Mutating a minibinder against an Alexandravirus HD/PDEase domain-containing protein

The target is an HD/PDEase domain-containing protein from Alexandravirus.

Target sequence: MLTNIARLVATQAHTGQVRKYTNEPYINHPLRVAQWLSQFNVGELIEAAAICHDVIEDTGVSHSALELTVGTQVADLVLEVTNNEYPEGTPRVEKYWGNITKLLQASHQAQTLKCGDIYDNCKDVYELDASYAARYIAEKFFLVRLFTRAQGDVRTATLNLLSEIYNSMSDGHRIYCLEYMQRLERECPDSLLIHFHNALTEAQNYNGYTLRIGDSYGTETASV

Starting binder sequence: MKLTKEELLYLMEDLFSSEDYFDFLNGDGTLEFSEEMEDIFDQLDELFDEEDDDFDYFFRFERR

The predicted pose of the binder on its target:
């Protein structure tokens, strides 16, 4: 099975790595992502790519090396969700916008995978560092609300998790979360404005209304 | 005036403990803050940018 090959490759590639703060073996993160996504019947391609999704970014394994083991389709999907390289000293906001523009243009499978990645990273973040969480979930909600190509139930589950975390925050953290999303929008580079505005328009048309962090989705959508 | 991370987080919690966020909403649904408040947010962002230059840094790996 493709997922069995992906597990062998990713486990070897992540050997000796531990996840920051939890100190668990790093491989546990991509395995959880794949396991969670499997509950939505996303298919073996997405599951295998989820298992390998940090192999290019966090290990010495190249895209071509990964391709030789898990095949072209998995390796290309992993590359779609791998952050771009940037010159040293590039401002964080410019890297953010470059990376999210890539993801906004990515395939159905890549956006679905990325929702699972975000879900696993966010579910414990407030318990681990509340101040970091306000900024982190702002970034993730800002992005996922624009993922109109992702599998709908996966995207909705991710948006609902982010809203649950936001609603559990202190007033100060919630306001910082809202302010930071406005700041991200204001700081969109001029060269990317057309991409951002097109994504906003597509998301508005797809949802029928503007998504807000803190709202509950799916149940309300089903009743309307 | 440059504040520590802990001082900025304390001020943020104290400043918003009254749930006065409606005082900051514009008619178009955007938030607008005083210069003093924007300075607090700017300092927070600077501190986090220094600590979190890459996305997901909090969950990134460390080698043992």
């Amino acid at each position: 099975m493709l997922t069995n090959i992906a597990r062998l490759v990713a486990t070897q590639a992540h050997t000796g790595q531990v996840r920051k703060y939890t100190n668990e073996p790093y491989i546990n993160h991509p395995l959880r992502v794949a396991q969670w996504l499997s509950q939505f019947n996303v298919g073996e391609l997405i599951e295998a790519a989820a298992i390998c999704h940090d192999v290019i970014e966090d290990t010495g394994v190249s895209h071509s090396a990964l391709e030789l083991t898990v095949g072209t389709q998995v390796a290309d999907l992993v590359l779609e969700v791998t952050n771009n390289e940037y010159p040293e000293g590039t401002p964080r906001v410019e890297k953010y916008w470059g990376n999210i523009t890539k993801l906004l243009q990515a395939s159905h499978q890549a956006q679905t995978l990325k929702c699972g990645d975000i879900y696993d990273n966010c579910k414990d973040v407030y318990e681990l560092d509340a101040s970091y969480a306000a900024r982190y979930i702002a970034e993730k909600f800002f992005l996922v609300r624009l993922f109109t190509r992702a599998q709908g139930d996966v995207r909705t589950a991710t948006l609902n998790l982010l809203s649950e975390i936001y609603n559990s925050m202190s007033d100060g953290h919630r306001i910082y979360c809202l302010e930071y999303m406005q700041r991200l929008e204001r700081e969109c580079p001029d060269s990317l404005l057309i991409h951002f505005h097109n994504a906003l328009t597509e998301a508005q048309n797809y949802n029928g209304y503007t998504l807000r962090i803190g709202d509950s989705y799916g149940t309300e959508t089903a009743s309307v | 005036m440059k504040l520590t991370k802990e001082e900025l987080l304390y001020l943020m919690e104290d400043l918003f403990s009254s749930e006065d966020y409606f005082d900051f909403l514009n008619g178009d649904g955007t938030l607008e803050f005083s210069e003093e408040m924007e300075d607090i947010f700017d300092q927070l962002d600077e501190l986090f940018d220094e600590e979190d230059d890459d996305f997901d840094y909090f969950f990134r790996f460390e080698r043992r």

Every structure and binding outcome described here is a computational prediction, not a measurement.

1. D52I/F55W alters the binder's Asp52, in helix 2, which salt-bridges to target Arg92 and hydrogen-bonds to Tyr132, and its loop residue Phe55, which rests on target Arg92, Lys95 and Tyr96. The variant is a poorer predicted binder, so the starting design remains the parent. It cannot be placed reliably on the target; losing the salt bridge may matter, but the mutations cannot be judged separately.

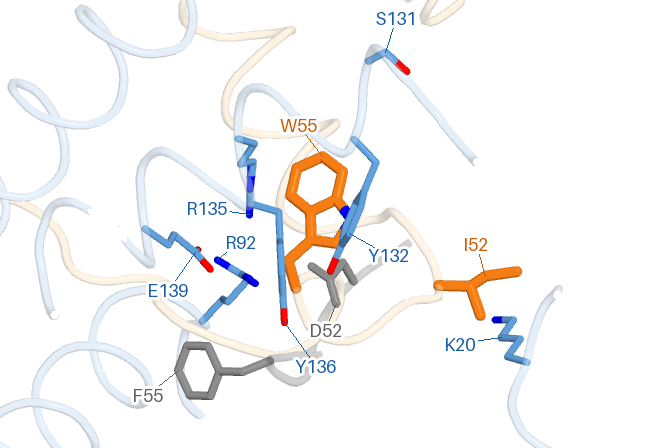
D52I/F55W laid onto the parent's pose, with old side chains gray, new ones orange and target residues, including Arg92 and Tyr132, blue. These views use one predicted model apiece and draw its polar contacts as dashes; the text goes by what most predictions agree on, which may be fewer bonds.

2. L9E/F58P replaces Leu9, in helix 1 against target Ser131, and Phe58, a loop residue touching target Tyr21, Val125, Leu128, Asp129 and Tyr132. The modelled interface improves, and both mutations are kept. Glu9 hydrogen-bonds to target Ser131 and His173, despite lying near Asp129, while Pro58 retains only the two tyrosine contacts. The new bonds or a stiffer loop could be responsible.

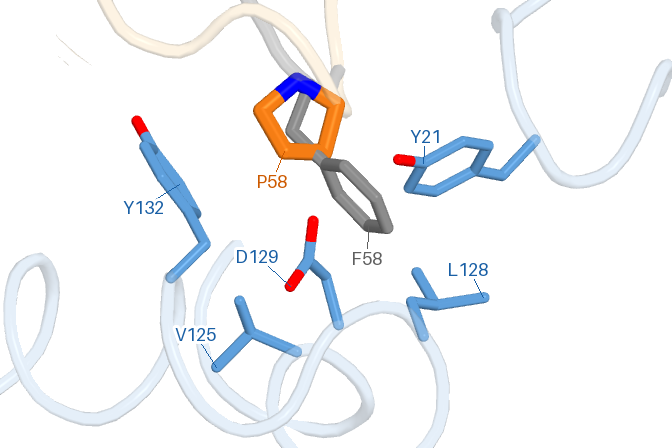
F58P among target Tyr21, Val125, Leu128, Asp129 and Tyr132.

3. R60G removes a loop arginine that pairs with target Asp58 and shares a backbone hydrogen bond with target Lys20. Predicted to bind better, this variant becomes the parent. Gly60 keeps the backbone bond, and binder Glu62 now also touches Lys20. The salt bridge appears dispensable, and glycine's flexibility may help the chain settle.

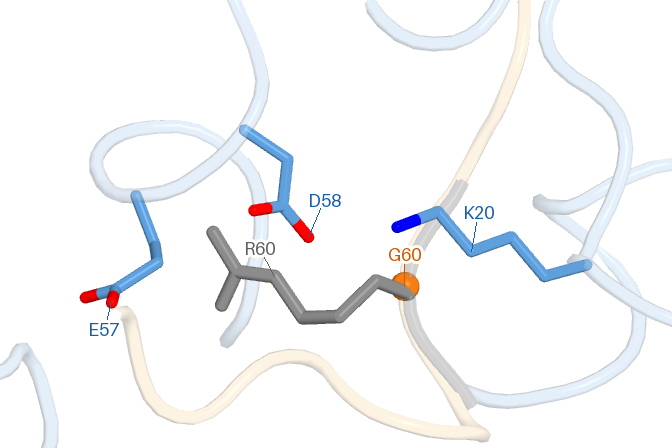
R60G beside target Lys20, Glu57 and Asp58.

4. F24L changes a strand 1 residue that has no consistent contact with the target. The result is a predicted loss, and Phe24 stays. Leu24 reaches target Ile175, so the contacts do not explain the outcome; the ring may support the binder's own fold.

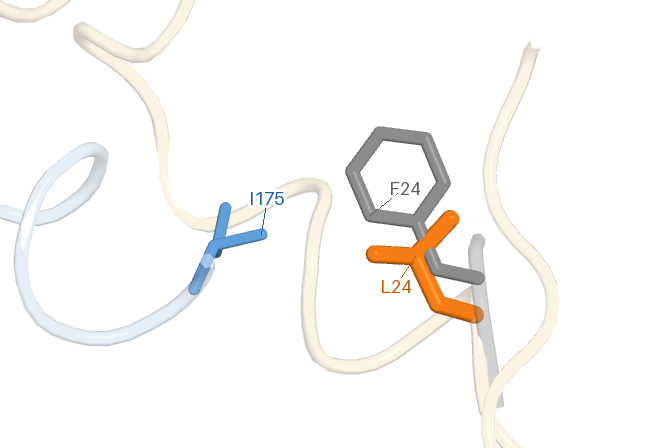
F24L near target Ile175.

5. F59Y adds a hydroxyl to a loop residue lying against target Arg19, Asn121, Val125 and Tyr136. Predicted binding is essentially unchanged, and the parent stands. Tyr59 hydrogen-bonds to the target backbone at Asn121 and Val125 and trades Tyr136 for Leu128. These bonds may only repay the cost of taking the hydroxyl out of water.

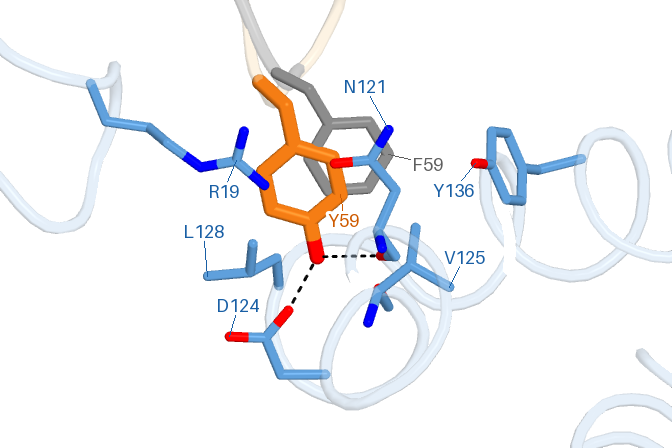
F59Y with target Arg19, Asn121, Val125, Leu128 and Tyr136.

6. F61P replaces a strand 3 ring that contacts target Gln17, Tyr26 and Asp58. The mutation is predicted to impair binding and is dropped. Pro61 touches the same three residues, but binder Asp49 loses its salt bridge to target Arg92. Proline, with its restricted backbone and missing amide hydrogen, probably suits this strand poorly.

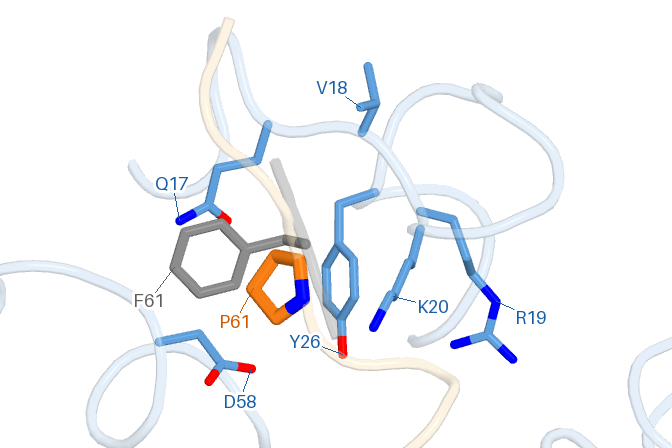
F61P facing target Gln17, Tyr26 and Asp58.

7. S18A/F55K changes two loop residues: Ser18, whose backbone hydrogen-bonds to target Asp171, and Phe55, on target Arg92, Lys95 and Tyr96. The modelled interface deteriorates, and neither mutation is kept. Ala18 preserves its bond, whereas Lys55 finds no stable partner. A positive charge plausibly fits badly beside two basic target residues, although its effect is not isolated.

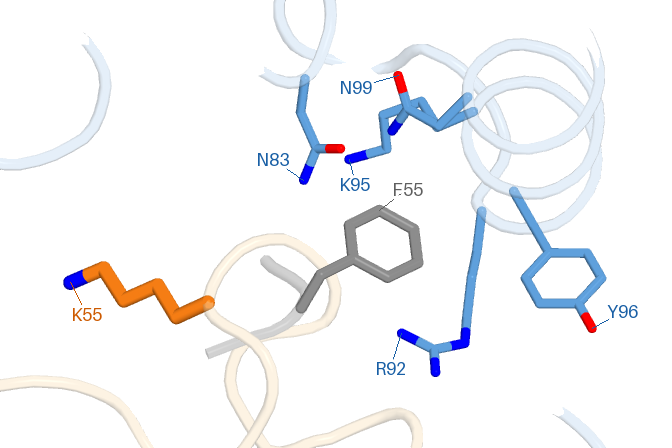
F55K near target Arg92, Lys95 and Tyr96.

8. F16S/D53E alters Phe16, in helix 1 against target Asp171, Gly172 and Ile175, and the loop's Asp53, which bonds to target Lys95 through both charge and backbone. A predicted gain makes this the new parent. Glu53 keeps both interactions, while Ser16 touches only Asp171. Binder Glu13 gains hydrogen bonds to target Ser170, Gly172 and His173, although Glu9 loses two of its own. Removing the ring may let helix 1 sit more favorably, but either mutation could contribute.

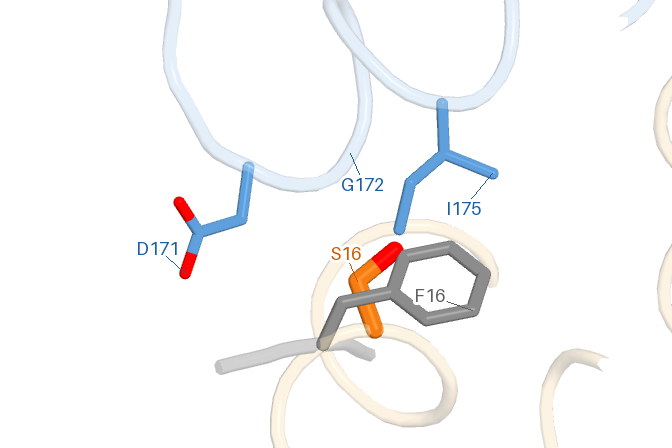
F16S beside target Asp171, Gly172 and Ile175.

9. F61I puts a branched aliphatic side chain in place of the ring on target Gln17, Tyr26 and Asp58. The variant is predicted to bind about as well as the parent, which is retained. Ile61 holds all three contacts, though binder Arg64 loses its hold on target Gly16 and Val18. A hydrophobic residue suited to a strand seems sufficient here.

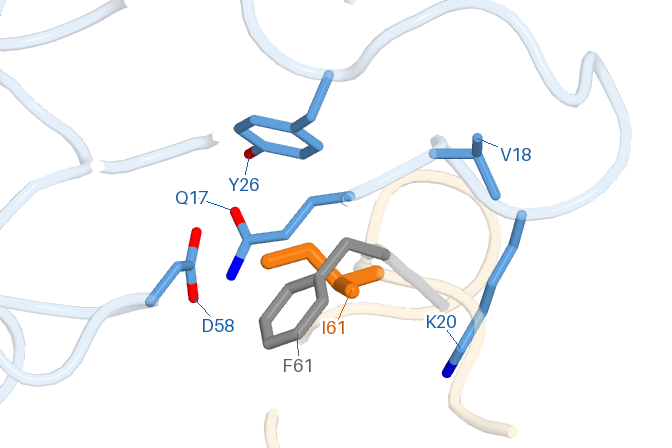
F61I facing target Gln17, Tyr26 and Asp58.

10. F41I/F55H replaces Phe41, in helix 2 against target Ile175, Tyr176 and Glu179, and Phe55, on target Arg92, Lys95 and Tyr96. This is a far poorer predicted binder and is discarded. Ile41 no longer reaches Ile175, and His55 makes no lasting contact. Weakening two separate packing sites at once may account for the size of the loss.

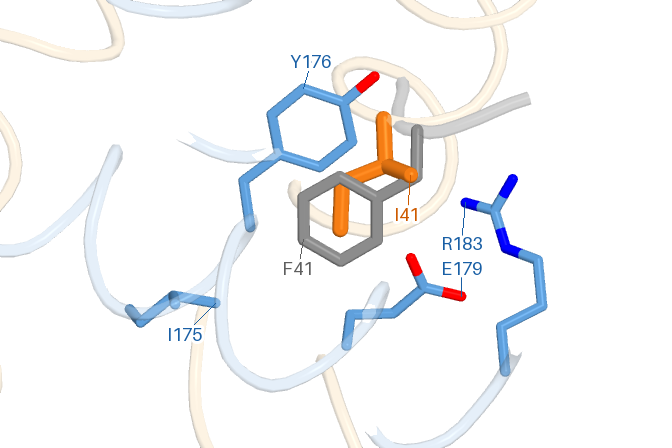
F41I with target Ile175, Tyr176, Glu179 and Arg183.

11. F41E changes only the ring that meets target Ile175, Tyr176 and Glu179. The variant is predicted to bind much worse, so Phe41 remains. No dependable bound arrangement emerges. Glutamate would bring a negative charge onto a largely nonpolar patch and close to target Glu179, both likely to be costly.

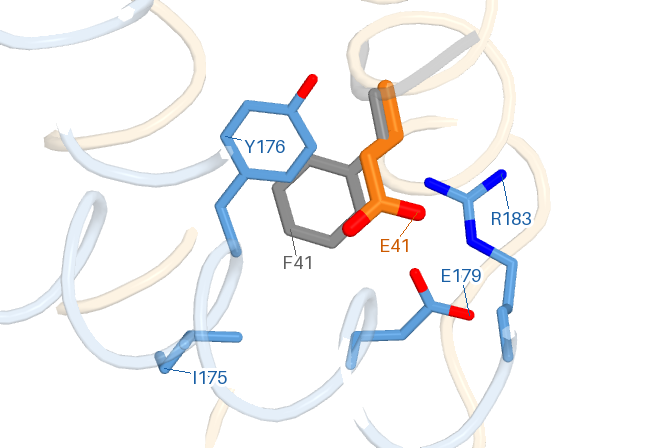
F41E shown with target Ile175, Tyr176, Glu179 and Arg183.

12. S16D introduces a charge where the binder's serine touches target Asp171. The modelled interface deteriorates, and Ser16 is kept. Asp16 only grazes Asp171, and binder Glu13 loses its three hydrogen bonds while Glu9 recovers two. Repulsion between the aspartates may shift helix 1, whose bonding now resembles that seen with Phe16.

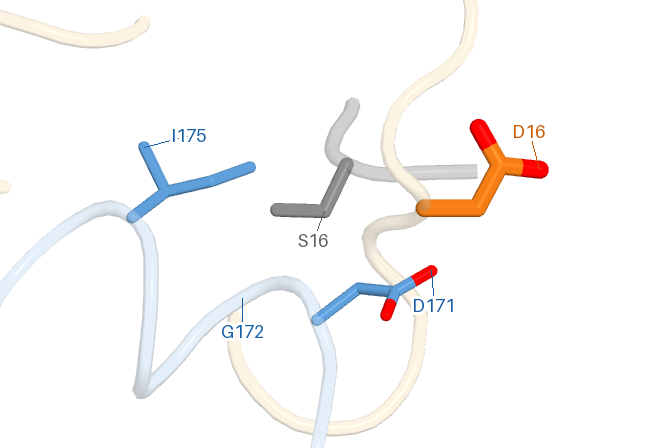
S16D beside target Asp171, Gly172 and Ile175.

13. F59K/G60P replaces Phe59, on target Arg19, Asn121, Val125 and Tyr136, and Gly60, the backbone partner of target Lys20. Together they are predicted to impair binding and are not adopted. Lys59 instead pairs with target Glu57 and Asp58, while Pro60 meets target Gln17 and Tyr26. The loop appears displaced, and the new salt bridges may not compensate for the lost packing and backbone bond.

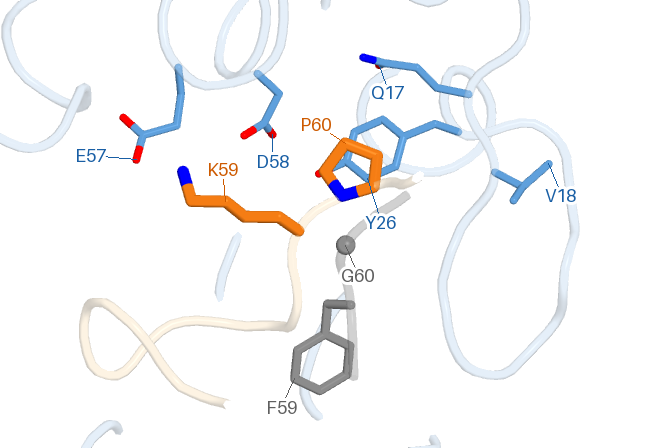
F59K/G60P near target Gln17, Tyr26, Glu57 and Asp58, with the parent laid onto the variant's pose.

14. K5R exchanges one basic residue for another in helix 1, where Lys5 pairs with target Asp129. There is no appreciable predicted change, and lysine stays. Arg5 forms the same salt bridge, suggesting that either positive side chain serves.

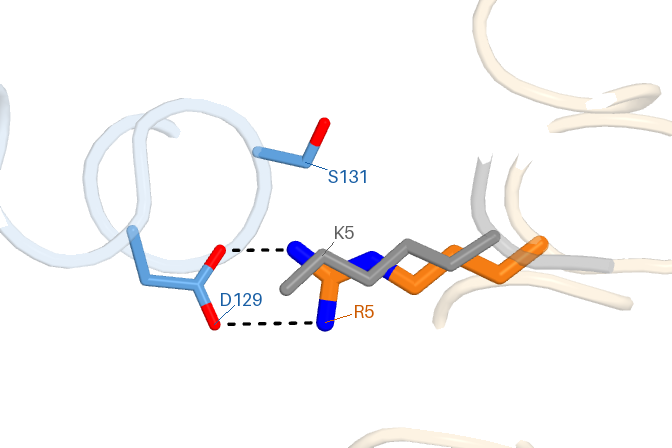
K5R near target Asp129 and Ser131.

15. E51M replaces a helix 2 glutamate with no persistent target contact. The variant is a better predicted binder and becomes the parent. Met51 also lacks a regular partner, and binder Glu53 loses its salt bridge to target Lys95, so the contacts offer no explanation. Removing a charge from this very acidic stretch may ease repulsion within the binder.

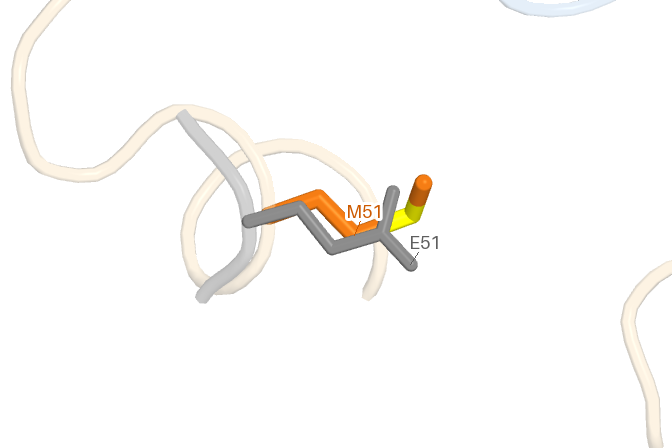
E51M, with no target residue near enough to be drawn.

16. T30Y/R64I alters Thr30, in strand 2 against target Gln182, and the terminal Arg64, which touches target Val18 and shares a backbone bond with Gly16. The predicted loss is large, and the parent is retained. Ile64 preserves both contacts, while Tyr30 scarcely reaches Gln182. These modest changes neither explain the loss nor show which mutation causes it.

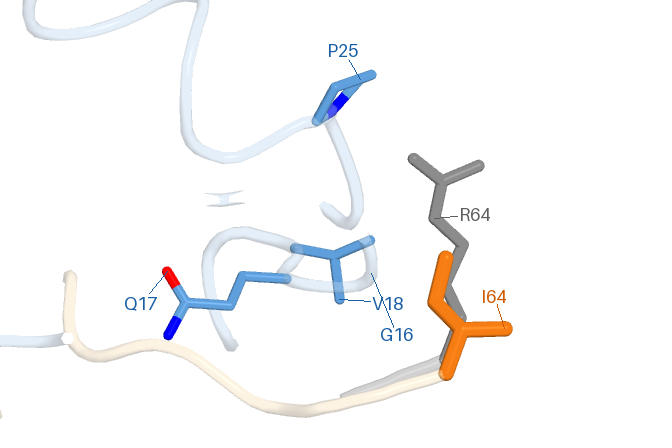
R64I with target Gly16, Gln17, Val18 and Pro25.

17. Y57T shortens a loop residue that hydrogen-bonds to target Asp129 and engages Tyr132 through packing and a backbone bond. The variant is predicted to bind worse and is set aside. Thr57 bonds to target Tyr26 instead, and binder Pro58 also leaves Tyr132. The tyrosine probably helps hold the loop in position.

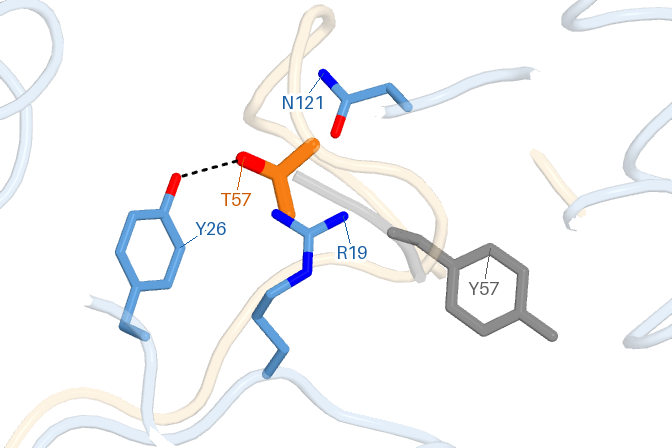
Y57T near target Arg19, Tyr26 and Asn121, with the parent laid onto the variant's pose.

The best design is variant 15, carrying L9E/F16S/E51M/D53E/F58P/R60G. It is predicted to bind far better than the starting design, and its interface is modelled with confidence.

Final binder sequence: MKLTKEELEYLMEDLSSSEDYFDFLNGDGTLEFSEEMEDIFDQLDELFDEMDEDFDYPFGFERR

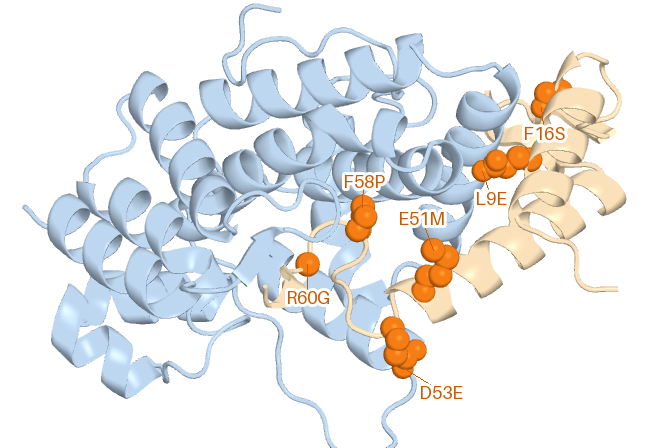
The final complex, with the target pale blue, the binder pale orange and the mutated side chains as orange spheres.

The predictions favor a binder that places aromatic side chains on several target patches: Phe41 on Ile175 and Tyr176, Phe55 on Arg92, Lys95 and Tyr96, Tyr57 on Tyr132, and phenylalanine or tyrosine at 59 on Asn121 and Val125. The evidence for Phe55 comes only from paired mutations. In the model, binder Asp42, Asp45, Asp49 and Asp52 complement the target's Arg92, Arg135 and Arg183, while the binder's tail pairs through its backbone with target Gly16, Val18 and Lys20. That tail favors glycine at 60 and accepts phenylalanine or isoleucine at 61.

The favored binder also has a basic residue at 5, Phe24 and Met51, together with Glu9, Ser16, Glu53 and Pro58, whose individual contributions to the gains are unresolved. The predictions argue against acidic residues at binder positions 16 and 41, which face target carboxylates, against proline at 61, against trading the aromatic anchors for small or charged residues, and against the T30Y/R64I combination.